Design review of a minibinder against a bacterial GNAT family acetyltransferase

The binder covered the exposed face of a helix near the N-terminus of a bacterial GNAT family acetyltransferase, along with parts of the neighbouring loops and a strand. Small nonpolar side chains made up the middle of this surface, with acidic groups at its edges. The structures and the changes in binding described here were all computed, not measured.

Target sequence: MDIREAIAADRESAVALWHAAGLVADHNPPGADFDRAVASPQSAVLLGEIAGALAASCMVGDDGHRGWVYYVSADPSRPREGLGRQIMDAAAKWLKDRGCRKAMLMVRPTNTKVLGFYEGIEWEAEERSIFVKWLHPKFPDSQDT

Starting binder, 63 residues: MKIELKKITMYQSDGEVYAMIRLDVDGETRLFGAAVPASEVESPTEAALKLYLKALKKAREEQ

Structure prediction before any mutation:
């Protein structure tokens, strides 16, 4: 799988793949996330291609303390081809090459398939409480989610 | 060049309709992504057609 950084023209393909992998929450603006990630020298969207065809993607960023990985996606019709491992290795390399010492991501504790995936590629689980504050309304008319 | 539509799955978020489109191009399966503003389509059928045509254009440009 060939890895490259996305450019603006890749927006539709990357965001469509993030949707197909089930990684877009209703309150997130994935297009705006893509645009911000591509525009900053501290972040990128990575694309994995096989023979020029889209196969995987993720978003990476360094906040000055930690590296973070979001939207980890692989072609859902290509299970068990190592695509998830390859895009995660590319994310770790991208961050390491920029001096990042630790890369992190978040997984809901109820998502046992995804937890098993990260353990299977030798990422370590750490127990932490995550505290959030909504800085803009989540949804004007929605119930708590 | 022979192109066959195998699957199209559509998603709506943030005022856009996104699609993952699976095409066979000369017998080799390829995955394409595309989007169209939700305001520019009046039905799921119109959205699917526009999104498929965008994927078809990309497939031809990659040859």
């Amino acid at each position: 799988m060939d890895i490259r950084e996305a450019i603006a023209a890749d927006r539709e393909s990357a965001v469509a793949l993030w949707h197909a992998a089930g990684l877009v929450a209703d309150h997130n603006p994935p297009g705006a996330d893509f645009d911000r990630a591509v525009a900053s020298p501290q972040s990128a969207v990575l694309l994995g291609e096989i023979a020029g065809a889209l196969a995987a993607s993720c978003m990476v960023g360094d906040d000055g303390h930690r590296g973070w990985v979001y939207y980890v996606s692989a072609d859902p019709s290509r299970p068990r081809e190592g695509l998830g491992r390859q895009i995660m290795d590319a994310a770790a390399k991208w961050l390491k090459d920029r001096g990042c010492r630790k890369a992190m991501l978040m997984v809901r504790p109820t998502n046992t398939k995804v937890l098993g995936f990260y353990e299977g590629i030798e990422w370590e689980a750490e127990e932490r409480s995550i505290f959030v504050k909504w800085l803009h309304p989540k949804f004007p008319d929605s119930q708590d989610t | 060049m022979k192109i066959e539509l195998k699957k199209i799955t559509m998603y709506q978020s943030d005022g856009e309709v996104y699609a993952m489109i699976r095409l066979d191009v000369d017998g080799e399966t390829r995955l394409f992504g595309a989007a169209v503003p939700a305001s520019e389509v009046e039905s799921p059928t119109e959205a699917a057609l526009k999104l498929y045509l965008k994927a078809l254009k990309k497939a031809r440009e990659e040859q």

The binder laid three strands across the site, with a helix alongside. Each design was made from the best one so far, called the template, and compared with it.

The first design carried Ala34Arg in the binder's third strand, where alanine had only grazed target Glu12 and Ala16. Predicted affinity declined relative to the template. The variant could not be placed reliably on the target, so no contacts explained the loss, though arginine may have been too large here.

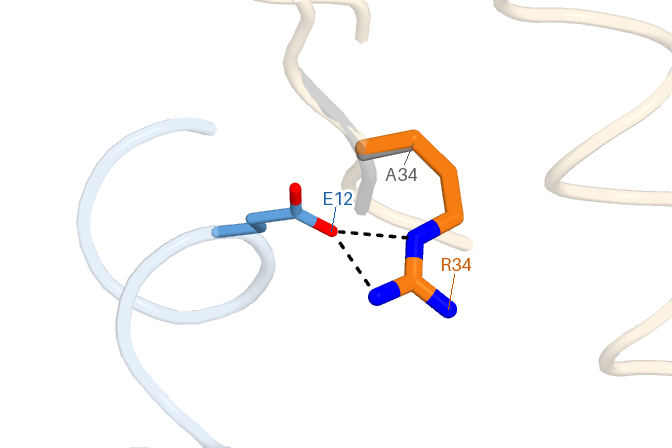
Ala34Arg near target Glu12, with the old side chain gray, the new one orange and the target blue. In every panel, a dashed line is a polar contact in that particular model; the text counts only contacts that most of the models share.

Lys54Leu replaced a lysine in the binder's helix that formed a salt bridge with target Glu12. The modelled interface was worse than the template's. Leucine found no lasting contact, and binder Lys58 also lost its bridge to that glutamate, suggesting that the two lysines held it as a pair.

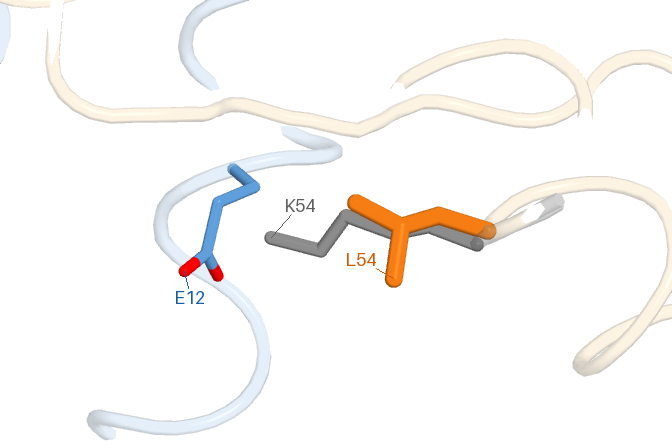
Lys54Leu beside target Glu12.

Asp14Glu lengthened an acidic side chain in a binder loop that rested on target Pro29. The binder was now predicted to bind more readily, and this design became the template. Glutamate lay against target Pro29, Pro30 and Gly31 and hydrogen-bonded to the backbone of Gly31 and Ala32. The extra methylene probably brought the carboxylate within reach of those amides, outweighing a lost hydrogen bond between binder Ser13 and target His19.

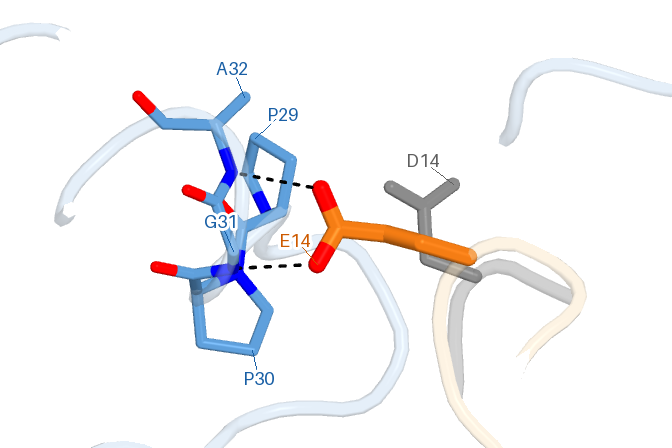
Asp14Glu with target Pro29, Pro30, Gly31 and Ala32.

Arg30His changed a third-strand residue that touched target Ala53 and hydrogen-bonded to the backbone of Gly52. Computed affinity roughly matched the template, which was retained. Histidine kept only the Ala53 contact, while hydrogen bonds appeared from binder Ser13 to target His19 and from binder Lys58 to target Ser13. These gains may have offset the loss.

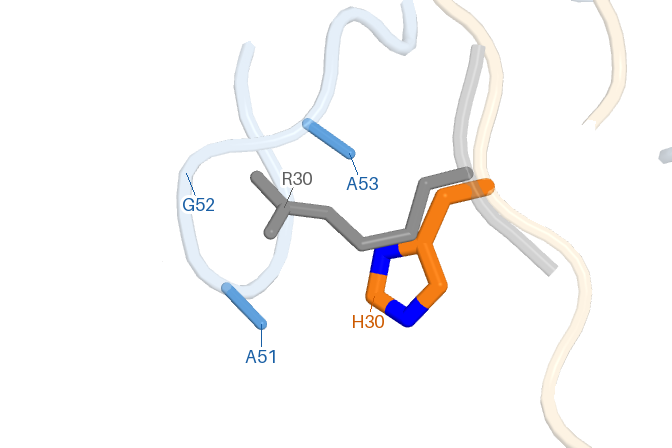
Arg30His with target Ala51, Gly52 and Ala53.

Ser13Ala/Gly33Ser altered the binder's first and third strands. The serine had brushed target His19 and Pro30, and the glycine had lightly met target Glu12, Ser13 and Ala16. The pair was predicted to hinder binding severely, and no dependable complex emerged. A side chain at position 33 may have crowded the target helix, but neither edit was tried alone.

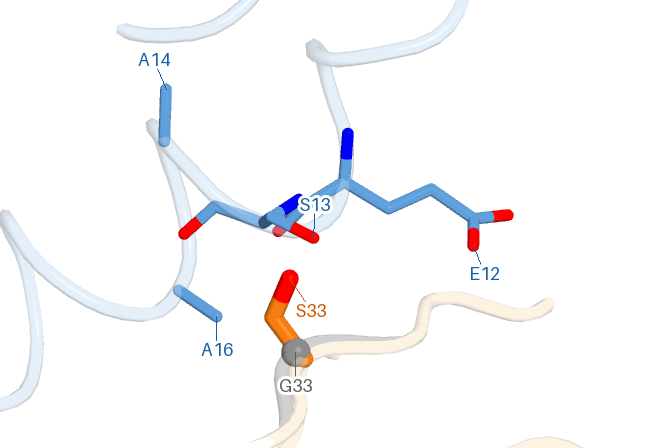
Gly33Ser, with the variant laid onto the earlier design's pose, near target Glu12, Ser13, Ala14 and Ala16.

Gln12Glu/Ala35Ser changed a first-strand glutamine with no regular target contact and a third-strand alanine that lay against target Glu12. In silico, affinity improved over the template, and both edits were carried forward. Binder Ser35 made a backbone hydrogen bond with target Glu12, while the binder's new Glu12 still had no partner and its Arg30 lost the bond to target Gly52. The new bond may have helped, but its effect could not be separated from that of the added charge.

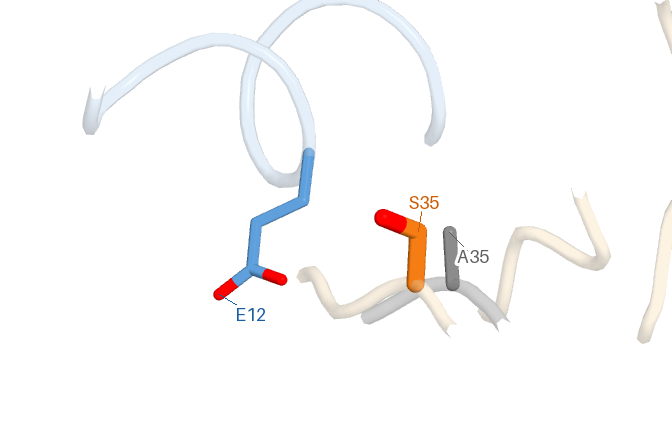
Ala35Ser beside target Glu12.

Arg22Glu/Ala34Glu put acids on the binder's second and third strands. Arg22 had formed a salt bridge with target Asp75 and a hydrogen bond with Ser77, while Ala34 had skimmed target Glu12 and Ala16. The predicted interface was poorer than the template's. Binder Glu22 scarcely reached Ser77, and Glu34 sat close to the like charge of target Glu12. Both the lost bridge and the repulsion plausibly contributed.

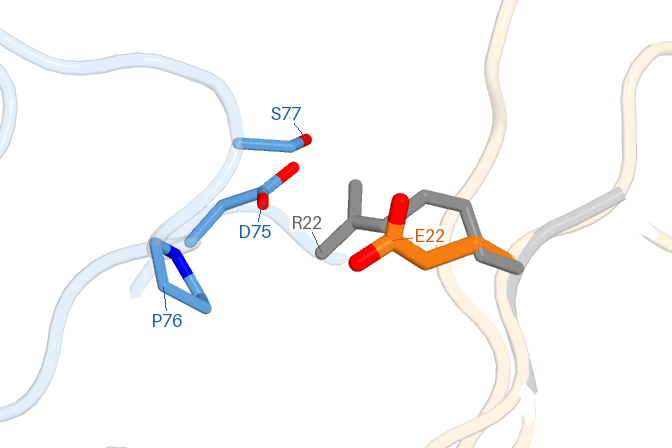
Arg22Glu with target Asp75, Pro76 and Ser77.

Ala34Val returned to the same alanine at the fringe of target Glu12 and Ala16. The binder was expected to bind about as before, and the template stayed. Valine rested against target Glu12 to no evident benefit. Taken with the arginine and glutamate variants, this suggested that position 34 suited compact, uncharged residues.

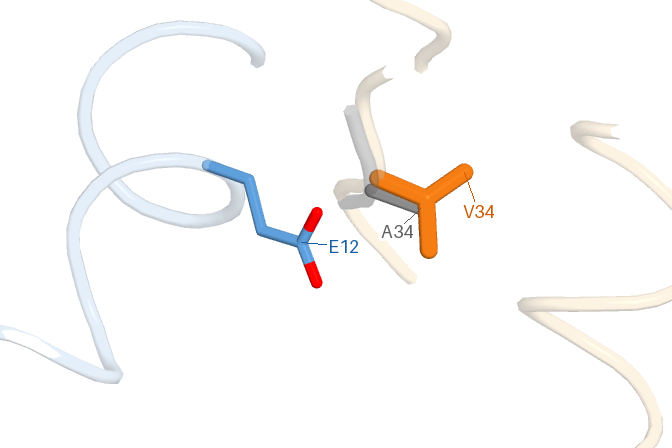
Ala34Val beside target Glu12.

Ala19Val enlarged a second-strand residue that had only marginal contact with target Ala16. Computed affinity decreased sharply relative to the template. With no trustworthy placement of the binder, contacts offered no explanation, although the branched side chain might have disturbed the binder's own packing.

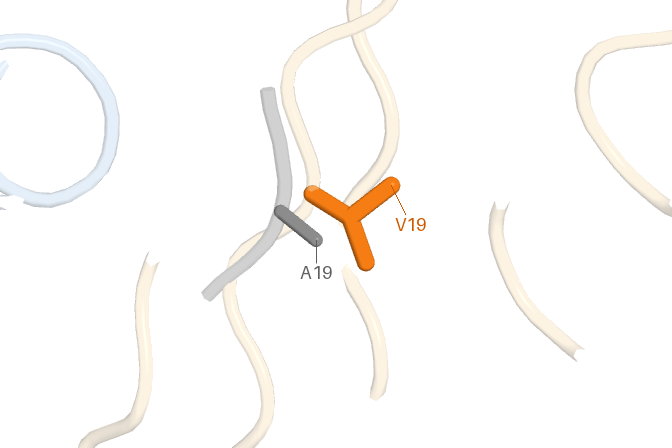
Ala19Val, with no target residue close enough to be drawn.

Tyr18Leu replaced a second-strand tyrosine that hydrogen-bonded to target Arg11 and covered Glu12, Val15, Ala16 and His19. The edit greatly hindered predicted binding. Leucine kept the last three contacts but lost Arg11 and Glu12, and a new salt bridge from binder Glu16 to target Arg11 did not compensate. Spanning this stretch of helix probably took both the broad ring and its hydroxyl.

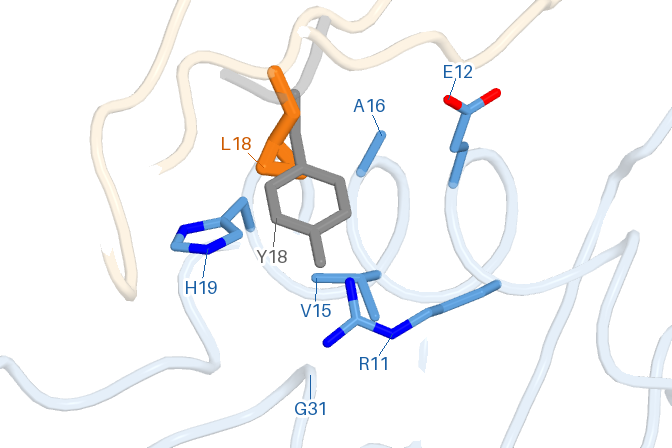
Tyr18Leu with target Arg11, Glu12, Val15, Ala16 and His19.

Glu14His/Arg22Ala changed the loop glutamate bonded to the backbone of target Gly31 and Ala32, and the arginine that held target Asp75 and Ser77. In silico, affinity fell far below the template's. Binder His14 bonded instead to the backbone of target Asp26 and Asn28, and Ala22 made no lasting contact. Binder Tyr18 also lost target Arg11 and Glu12, and Arg30 left target Ala53. Changing two polar anchors together may have shifted the whole sheet.

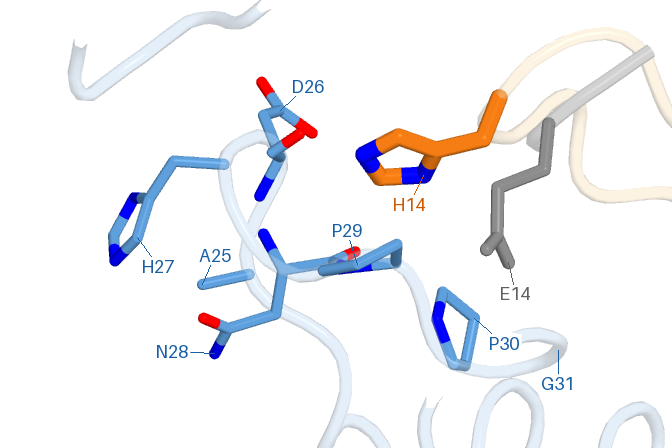
Glu14His with the target segment from Ala25 to Gly31.

Glu14Phe/Met20Asp replaced the same glutamate and a second-strand methionine that lay over target Ala16, Leu17 and Ala20. The modelled interface was far worse than the template's, and the binder's position was uncertain. Phenylalanine cannot supply glutamate's hydrogen bonds, and aspartate is costly to bury on a nonpolar patch, so either edit could have been responsible.

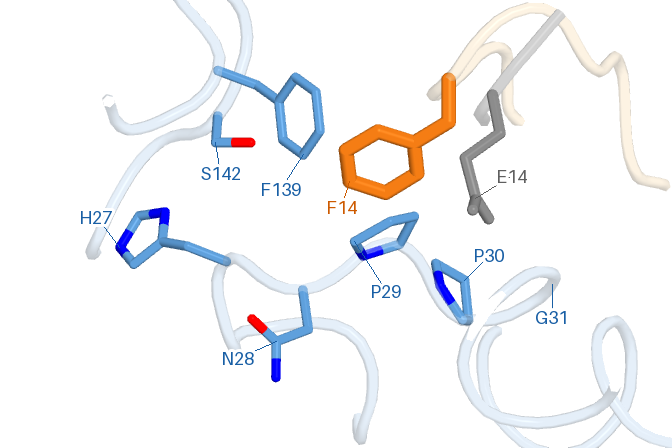
Glu14Phe with target His27 through Gly31, Phe139 and Ser142.

Leu31Phe enlarged a third-strand leucine that leaned on target Asp75. The binder was predicted to bind much less readily. The ring reached target Leu17, Asp75 and Pro76, but binder Arg30 came away from target Ala53. Although it touched more of the target, the ring probably wedged the surfaces out of their fit.

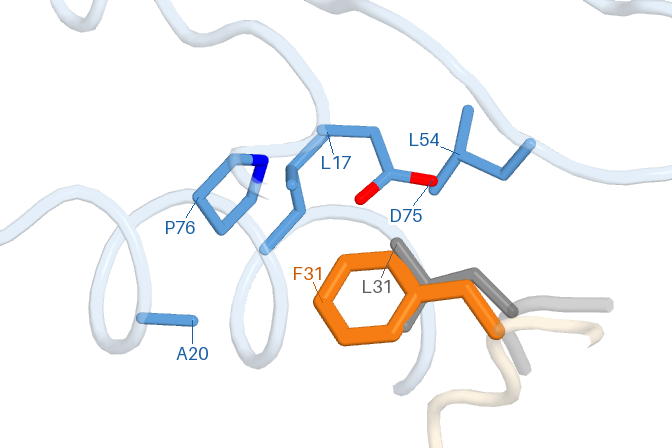
Leu31Phe with target Leu17, Ala20, Leu54, Asp75 and Pro76.

Tyr11Asn/Glu14Ser shortened a first-strand tyrosine lying on target His19 and Ala20, and the glutamate that reached target Pro29 through Ala32. Predicted affinity decreased steeply relative to the template, with no reliable bound arrangement. Lost aromatic packing and lost reach in the loop were both plausible causes, and this design did not distinguish them.

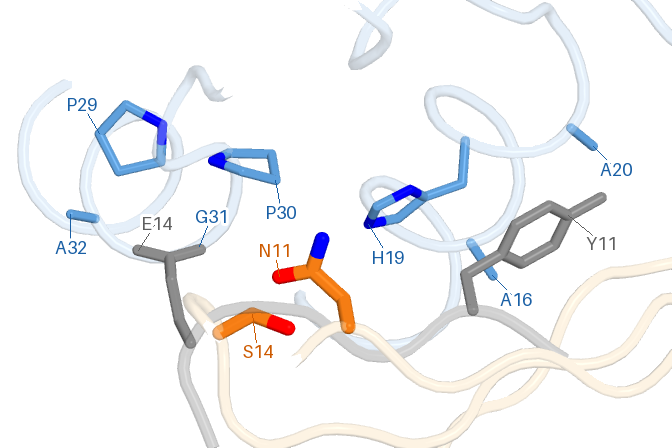
Tyr11Asn/Glu14Ser, laid onto the earlier design's pose, with target Ala16, His19, Ala20 and Pro29 through Ala32.

Glu62Gln neutralized a residue near the end of the binder's helix that only just met target Gly52. The edit helped predicted binding and entered the template. Glutamine settled against Gly52 and hydrogen-bonded to its backbone. Its amide can donate a hydrogen bond to a carbonyl, as a carboxylate cannot, which likely explained the gain.

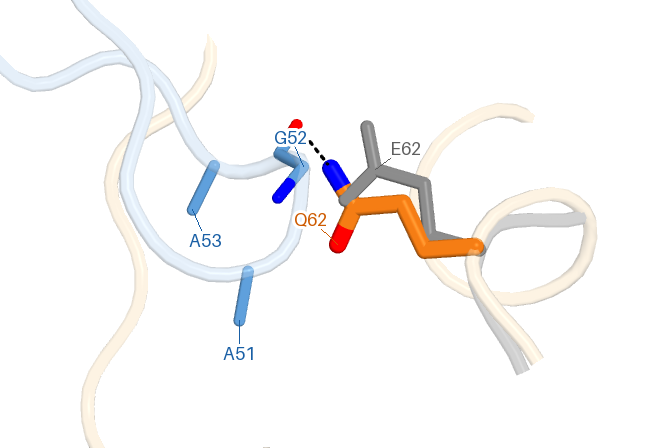
Glu62Gln with target Ala51, Gly52 and Ala53.

Leu31Phe was then made on the updated template, where the leucine still touched target Asp75. Computed affinity declined heavily. This time the ring met target Leu17 and Leu54, and binder Ser35 gained a hydrogen bond to target Glu12. However, binder Arg22 lost its bridge to target Asp75, and Arg30 again left target Ala53. On both templates, the added bulk appeared to displace neighbouring contacts.

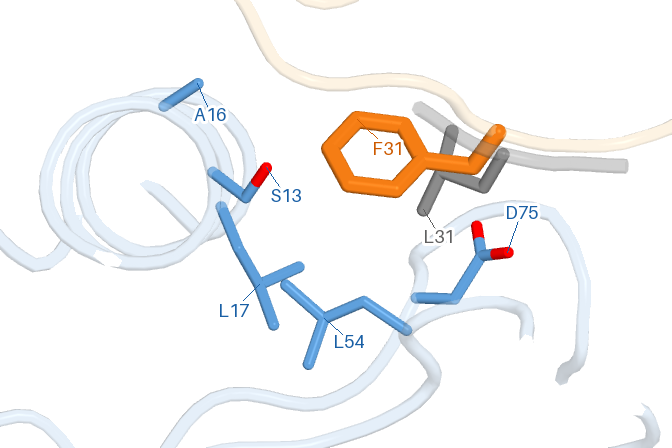
Leu31Phe with target Ser13, Ala16, Leu17, Leu54 and Asp75.

The best design overall carried Gln12Glu/Asp14Glu/Ala35Ser/Glu62Gln. It was predicted to bind far better than the starting binder, and its interface was modelled with confidence.

Final sequence: MKIELKKITMYESEGEVYAMIRLDVDGETRLFGASVPASEVESPTEAALKLYLKALKKAREQQ

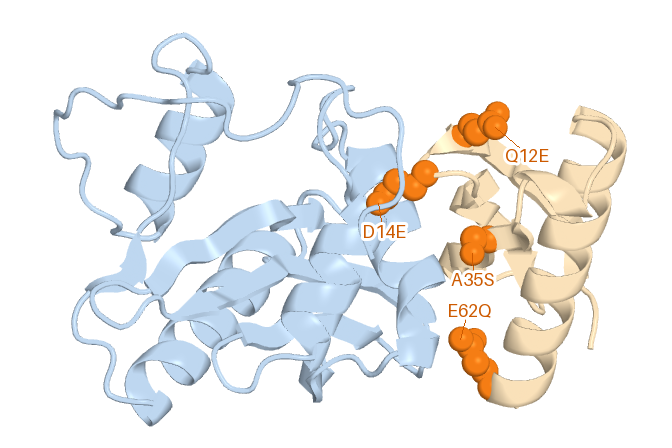
The whole final complex, with the target pale blue, the binder pale orange and the side chains that differ from the start as orange spheres.

Over the target helix, the predictions favored broad aromatic and nonpolar side chains: binder Tyr11, Tyr18 and Met20, of which only Tyr18 was tested alone. At the acidic edges they favored positive charge, with binder Lys54 and Lys58 on target Glu12 and binder Arg22 on target Asp75. The gains coincided with new hydrogen bonds involving backbone, from binder Glu14 to target Gly31 and Ala32, from Gln62 to target Gly52 and, with less certain credit, from Ser35 to target Glu12.

Elsewhere on the binder, the predictions favored keeping leucine at 31, alanine at 19, a small neutral residue at 34 and probably glycine at 33, while position 30 accepted arginine or histidine. They disfavored extra bulk at 19 or 31, removal of the salt bridges, and acids placed opposite the target's own.